An arginine near the end of the target's chain stands out in this site, offering a positive charge beyond a helical surface of tyrosines and alanines. The target is a tail assembly chaperone from an unclassified Mesorhizobium, or possibly one domain of it, and the binder is a nanobody.

Target sequence: MKFVLTKEYRYWWPVKIERPDPVNPGKWQVQSYMHEFVGVSEDEAKALNKEIEALSTAEEKRAHEHDLLIKASRNWRDVIDDDKNAVEFTEELLRQALQDTWYRVGLYNAYASSLASPAARKGN

Starting nanobody: QVQLVESGGGLVQAGGSLRLSCAASERTFNIVAMGWFRQAPGKEREFVAAINLVVGSTDYADSVKGRFTISRDNNKNTISLQMNSLKPEDTAVYYCAAQTYKVYEGLIYFEYHWGQGTQVTVSS

The two are predicted to dock like this:
Amino acid sequence: MKFVLTKEYRYWWPVKIERPDPVNPGKWQVQSYMHEFVGVSEDEAKALNKEIEALSTAEEKRAHEHDLLIKASRNWRDVIDDDKNAVEFTEELLRQALQDTWYRVGLYNAYASSLASPAARKGN
Amino acid sequence: QVQLVESGGGLVQAGGSLRLSCAASERTFNIVAMGWFRQAPGKEREFVAAINLVVGSTDYADSVKGRFTISRDNNKNTISLQMNSLKPEDTAVYYCAAQTYKVYEGLIYFEYHWGQGTQVTVSS
């Protein structure tokens, strides 16, 4: 198919989160859901980084250190609470989830894997 | 950083089978793909097979499709390459490769890591 130049490129991608299994000590469990990413241009990413670096305190910088993932995110599905009810996507809930190291590693891995071309054949 | 340990190479007759393994060491949380490349004497290194560790999708060079199978061990950053119906043309040093990422100035950059290689020799 032909290349389509679009203002906003959105796509769904799986996220796998590896956590300690509360039932089986020393073992890991995998939780998964679908995340909707959007393309972030090089200029947008650099501008965001500049804004973060211009913040006056270390505490402000830490509050925004994951803003790349926030900017690249639009929605999710298959996310549930303790009562198994669907949880609607919001930027606030994503920021809260990103405080969890297991979730954050999973989301960064998913985002990075979505940018890694499967057809790139490296010989060098 | 990431160390890749290969095993399973050797000498085999044409038509035979061989299974290669590769285990990634520490700092495995940011590996997004692993795979195999090979290099015969006097030739350029060529792609053989890869697996995306997040999605689980696989890719193969045309020359090995239907004969080679890449797989991963659940709960480990270990991959295997089952090589069936081996031909003298498959004779090469086989290198395990891993693709990691880092975040720098709001951008995702990929890094490639290589094992030491294991010799596969297919006799007529």

Numbering is sequential along each chain, not by an antibody scheme. Nothing here is measured: the structures are predictions, and every outcome is inferred from them. Each mutant is built on and compared with the best design so far, called the reference. Replacements are always in the binder.

## Positions 101 and 103

What does Y101W/V103L do in CDR3, where Tyr101 meets target Tyr108, Asn109 and Ala112, and Val103 meets target Tyr108?

It is predicted to be beneficial and becomes the reference. Trp101 retains target Tyr108, Ala112 and one of two hydrogen bonds to Asn109, while Leu103 grazes target Leu68 and Tyr108. Larger hydrophobic groups may cover the helix better, though neither replacement is isolated.

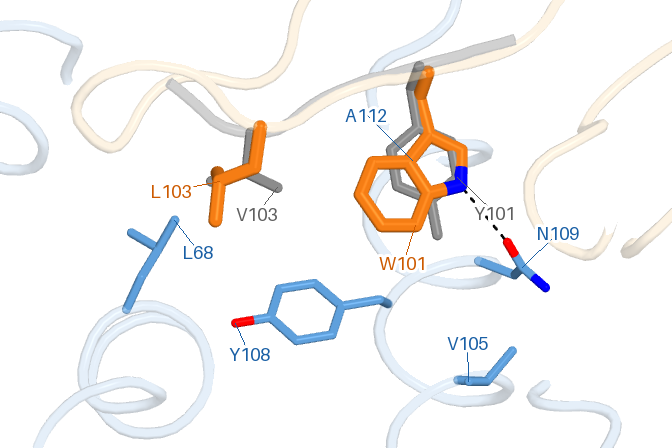
Y101W/V103L, old side chains gray and new ones orange, with target Leu68, Tyr108, Asn109 and Ala112 in blue. Throughout, dashed lines are the polar contacts of just the one model drawn; the discussion ignores those that don't recur across predictions.

## Position 112

Binder Tyr112, in CDR3, has no lasting target contact, so what follows from Y112T?

The replacement is predicted to be neutral and is not kept. Threonine finds no stable partner either.

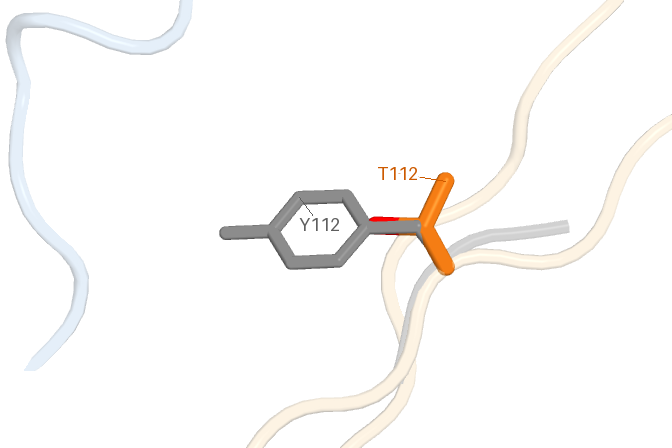
Y112T, with no target residue near enough to draw.

## Position 53

How does L53R fare in CDR2, where leucine brushes target Lys16?

It is predicted to be tolerated, leaving the reference unchanged. Arg53 forms a salt bridge with target Glu18, perhaps only repaying the cost of shedding water.

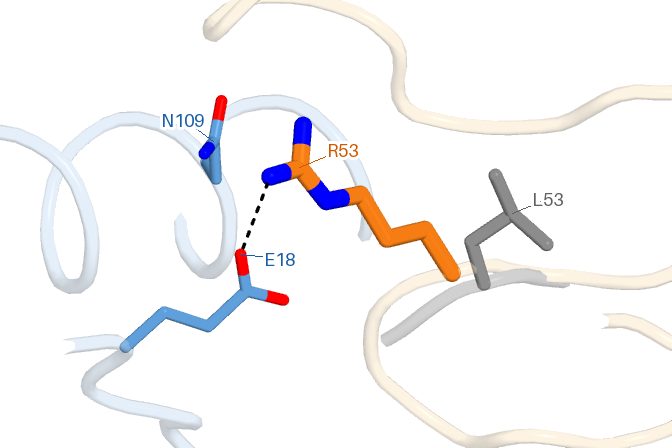
L53R with target Glu18 and Asn109.

## Positions 54, 107 and 110

What about V54G/L107T/F110N? In CDR2, Val54 hydrogen-bonds through its backbone to target Lys16 and touches Asn109, Ala110 and Ser113. In CDR3, Leu107 meets target Glu42 and Lys46, and Phe110 covers target Ala112, Leu115 and Ala116.

The mutant is predicted to be severely damaging. No reliable binding geometry emerges, plausibly because three hydrophobic side chains disappear together.

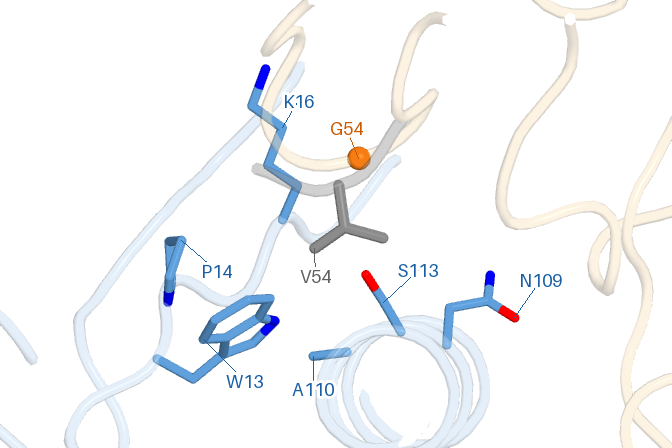
V54G with target Lys16, Asn109, Ala110 and Ser113.

## Positions 52, 54 and 101

What comes of N52S/V54M/W101F? Asn52 in CDR2 skims target Ser113, Val54 rests against it, and Trp101 hydrogen-bonds to target Asn109.

This combination is predicted to be deleterious. Ser52 and Met54 lose target Ser113, Phe101 packs without the hydrogen bond, and binder Tyr60 loses its backbone bond to target Arg121. Any of these losses could contribute.

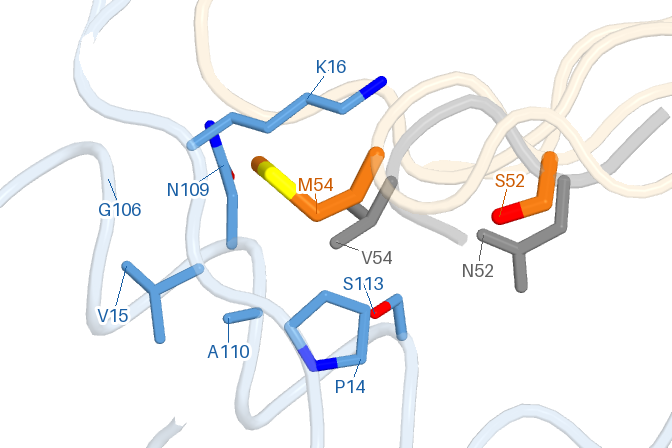
N52S/V54M with target Lys16, Asn109 and Ser113.

## Positions 54 and 55

With binder Val54 beside target Lys16 and Ser113, and Val55 against target Trp13 and Pro14, what does V54N/V55I do?

The pair is predicted to be neutral and is set aside. Ile55 keeps the same partners. Asn54 gains a hydrogen bond to the target Pro14 backbone but loses contact with Asn109, possibly an even trade.

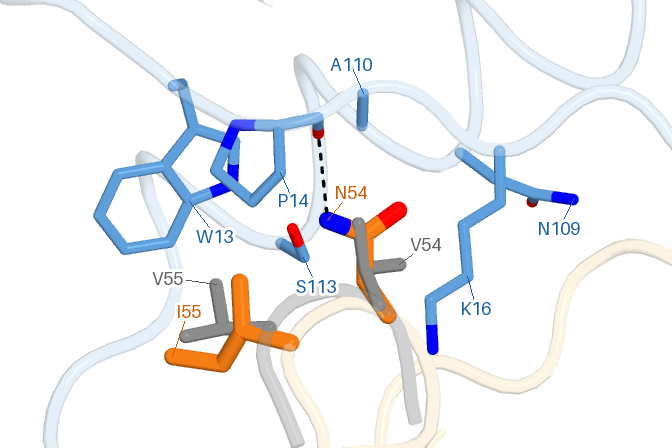
V54N/V55I with target Trp13, Pro14, Lys16 and Ser113.

## Positions 101 and 106

How does W101F/G106Y fare, given that Trp101 bonds to target Asn109 and CDR3's Gly106 grazes target Ala45, Asn49 and Leu68?

It is predicted to be strongly deleterious, and the binder cannot be placed with confidence. Phenylalanine lacks tryptophan's hydrogen-bond donor, and tyrosine's rigid ring may fit poorly at 106.

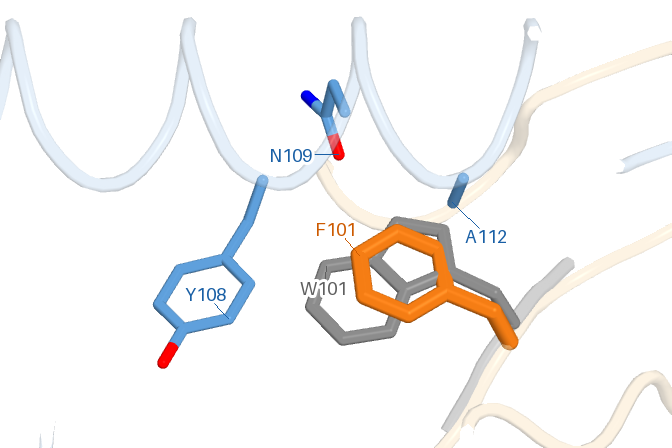
W101F with target Tyr108, Asn109 and Ala112.

## Position 106

What if that lightly engaged glycine undergoes G106L alone?

This replacement is predicted to be advantageous and is carried forward. Leu106 nestles against target Leu48, Asn49 and Leu68, and binder Leu103 settles onto target Tyr108. Leucine probably fills a partly hydrophobic gap.

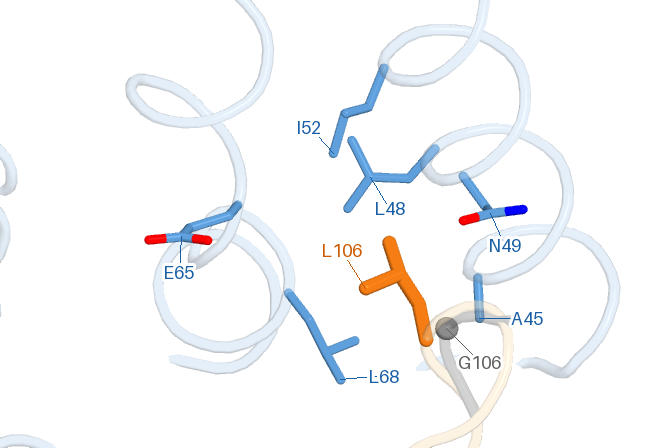
G106L with target Leu48, Asn49 and Leu68.

## Position 108

Ile108 in CDR3 lies against target Tyr111, Ala112 and Leu115; what does I108F change?

It is predicted to be beneficial and joins the reference. Phe108 has the same partners, so the contacts alone do not explain the gain; its broad ring may cover them more fully.

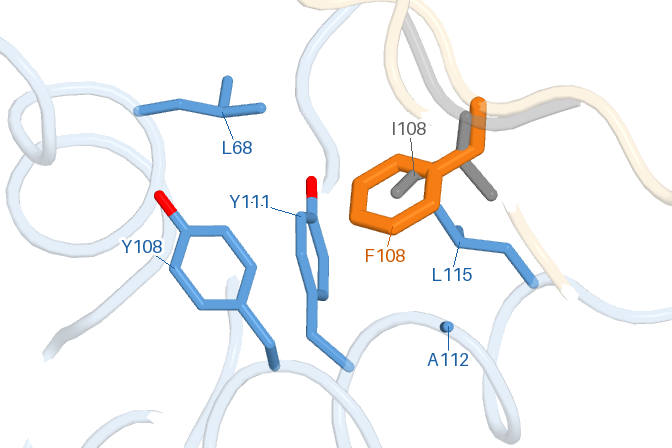
I108F with target Tyr111, Ala112 and Leu115.

## Positions 99, 106 and 112

What happens in CDR3 with Q99L/L106G/Y112T? Gln99 brushes target Ala116, Leu106 meets target Leu48, Asn49 and Leu68, and Tyr112 now reaches target Gly123 and Asn124.

Together they are predicted to be advantageous, and all are kept. Leu99 presses on target Ala116, Thr112 retains target Gly123, and Gly106 skims a different patch around target Lys61. Binder Glu105 gains a salt bridge to that lysine, and binder Asn52 a hydrogen bond to the target Ser113 backbone. Glycine may let the loop resettle, offsetting the lost leucine, but no single replacement can be credited.

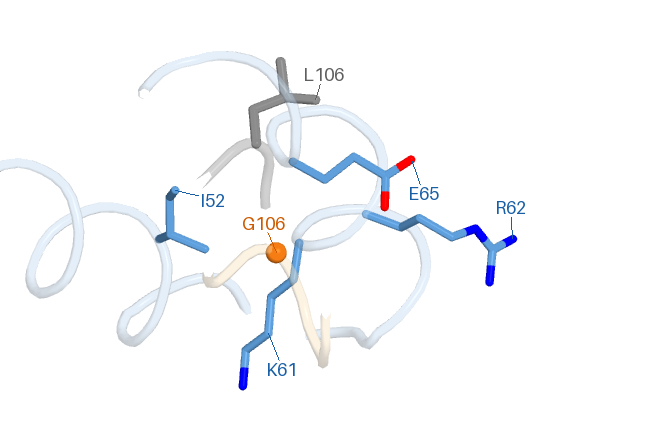
L106G, the old binder laid onto the new pose, with target Ile52, Lys61, Arg62 and Glu65.

## Position 112 again

Does T112N matter, with threonine resting on target Gly123?

It is predicted to be tolerated, and the reference stands. Asn112 and binder Phe37 and Trp114 all lack the earlier Gly123 contact, while binder Phe47 gains target Ala120. The target's very tip probably contributes little.

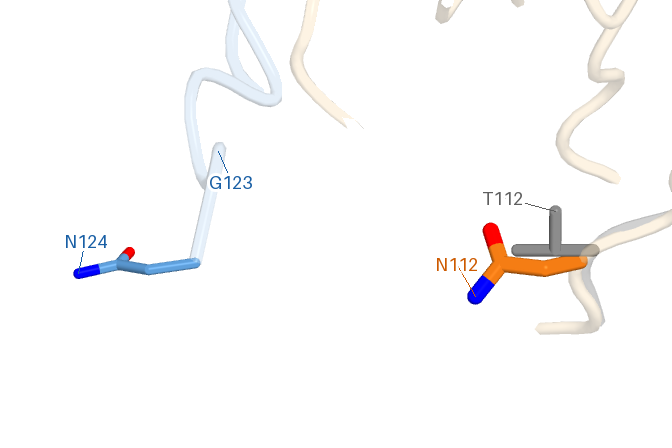
T112N with target Gly123 and Asn124.

## Positions 30 and 59

What does N30S/D59R do, when CDR1's Asn30 grazes target Asn109 and CDR2's Asp59 forms a salt bridge with target Arg121?

The mutant is predicted to be damaging. Ser30 keeps its light contact, while Arg59 loses the bridge and leans on target Pro118. Charge reversal is the likelier cause, though it is not tested alone.

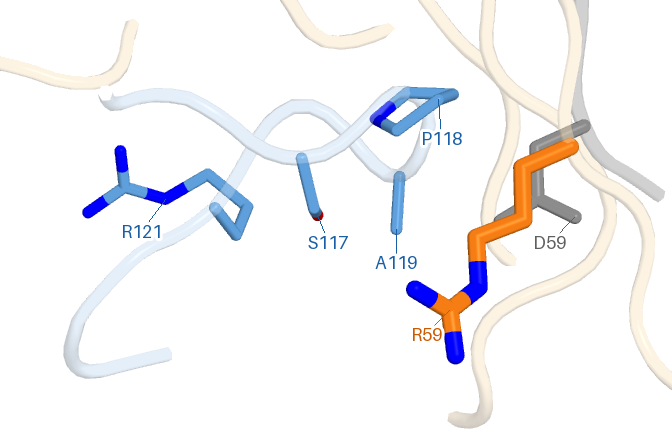
D59R with target Pro118 and Arg121.

## Positions 30, 55 and 106

And N30V/V55N/G106Y? Asn30 skims target Asn109, Val55 sits on target Trp13 and Pro14, and Gly106 lies near target Lys61 and Glu65.

This set is predicted to be severely damaging and yields no trustworthy pose. Asparagine may suit the nonpolar patch poorly, and tyrosine may crowd the loop.

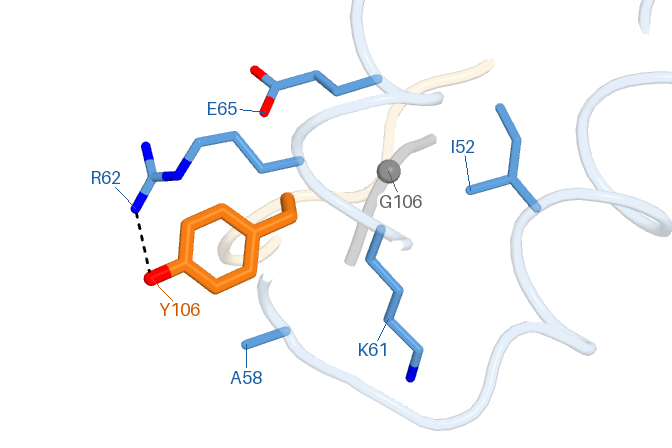
G106Y with target Ile52, Lys61, Arg62 and Glu65.

## Positions 52, 99 and 105

What follows N52R/L99F/E105N, at residues that engage target Ser113, Ala116 and Lys61 respectively?

The change is predicted to be strongly deleterious. The binder shifts, Arg52 and Phe99 meet target Arg121, and the salt bridges from binder positions 59 and 105 vanish. Repulsion between the arginines and extra bulk at 99 may both contribute.

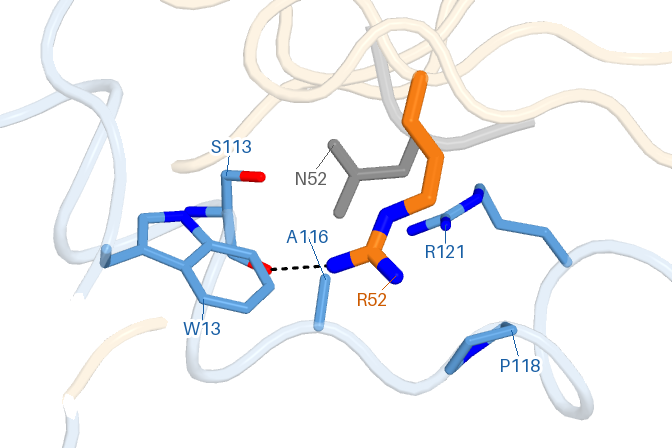
N52R with target Ser113, Pro118 and Arg121.

## Positions 30 and 54

How does N30D/V54A fare, with Asn30 brushing target Asn109 and Val54 holding target Lys16, Asn109 and Ser113?

It is predicted to be highly damaging. Asp30 still grazes its partner, but the pose moves and Ala54 makes only faint contacts, without the backbone hydrogen bond. Alanine may be too small to seat CDR2.

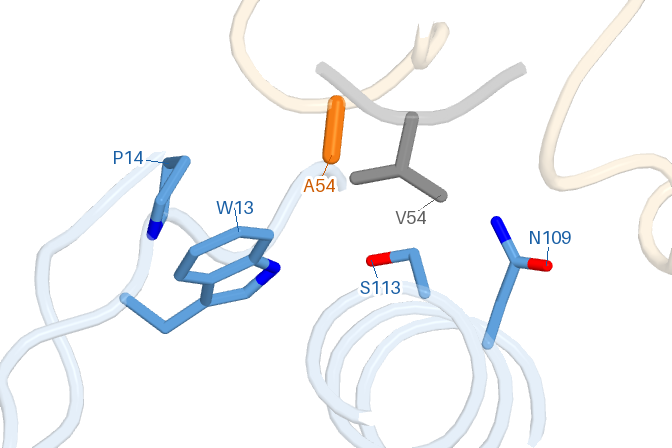
V54A with target Trp13, Pro14, Asn109 and Ser113.

## Positions 52, 55 and 103

What of N52L/V55D/L103R? Asn52 bonds to target Ser113, Val55 covers target Trp13 and Pro14, and Leu103 touches target Glu65 and Tyr108.

The mutant is predicted to be strongly deleterious, with no dependable placement. Removing a hydrogen-bonding group while putting charges at two packing positions could explain this.

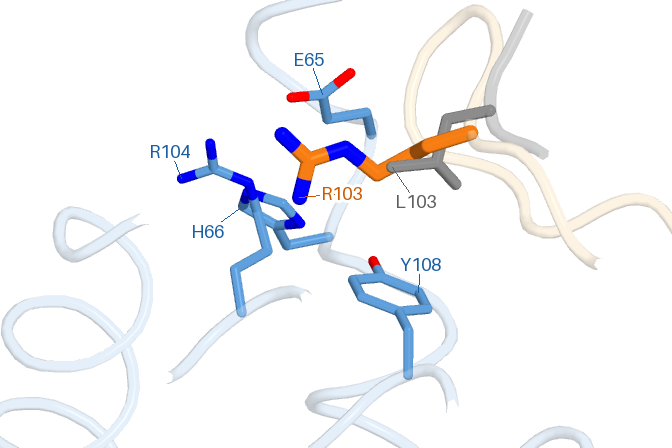
L103R, the mutant laid onto the earlier design's pose, with target Glu65, His66, Arg104 and Tyr108.

## What does this target want from a binder?

The best design is the tenth mutant, predicted to be far better than the start. It carries Q99L/Y101W/V103L/I108F/Y112T, with position 106 back at glycine.

Final nanobody: QVQLVESGGGLVQAGGSLRLSCAASERTFNIVAMGWFRQAPGKEREFVAAINLVVGSTDYADSVKGRFTISRDNNKNTISLQMNSLKPEDTAVYYCAALTWKLYEGLFYFETHWGQGTQVTVSS

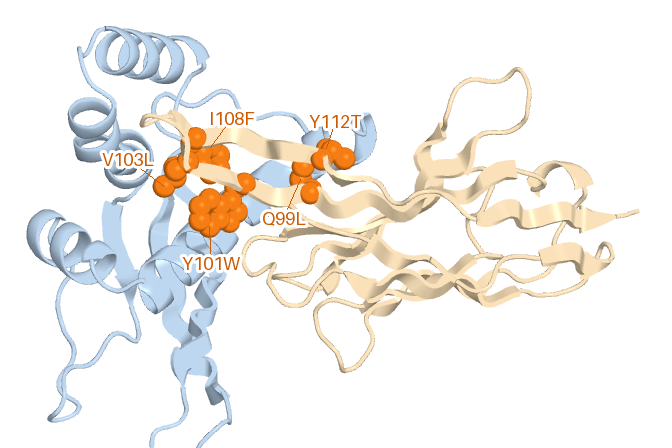
The final complex, target pale blue and binder pale orange, with side chains that differ from the start as orange spheres.

The predictions favor a hydrophobic CDR3 over the target helix from Tyr108 to Ala116: leucines at binder positions 99 and 103, phenylalanines at 108 and 110, and a hydrogen-bonding tryptophan at 101. Of these, only Phe108 is tested alone. In CDR2 they favor asparagine at 52, a mid-sized valine or asparagine at 54, and valine or isoleucine at 55. Acids at binder positions 59 and 105 complement target Arg121 and Lys61. Binder position 106 takes leucine or glycine depending on context, while 53 and 112 accept the replacements tried.

The predictions disfavor positive charge near target Arg121 and, in the binder, tiny residues at 54, polar ones at 55 or 110, phenylalanine at 101 and tyrosine at 106. Each of these cautions rests on mutants with several replacements, so the individual blame is uncertain.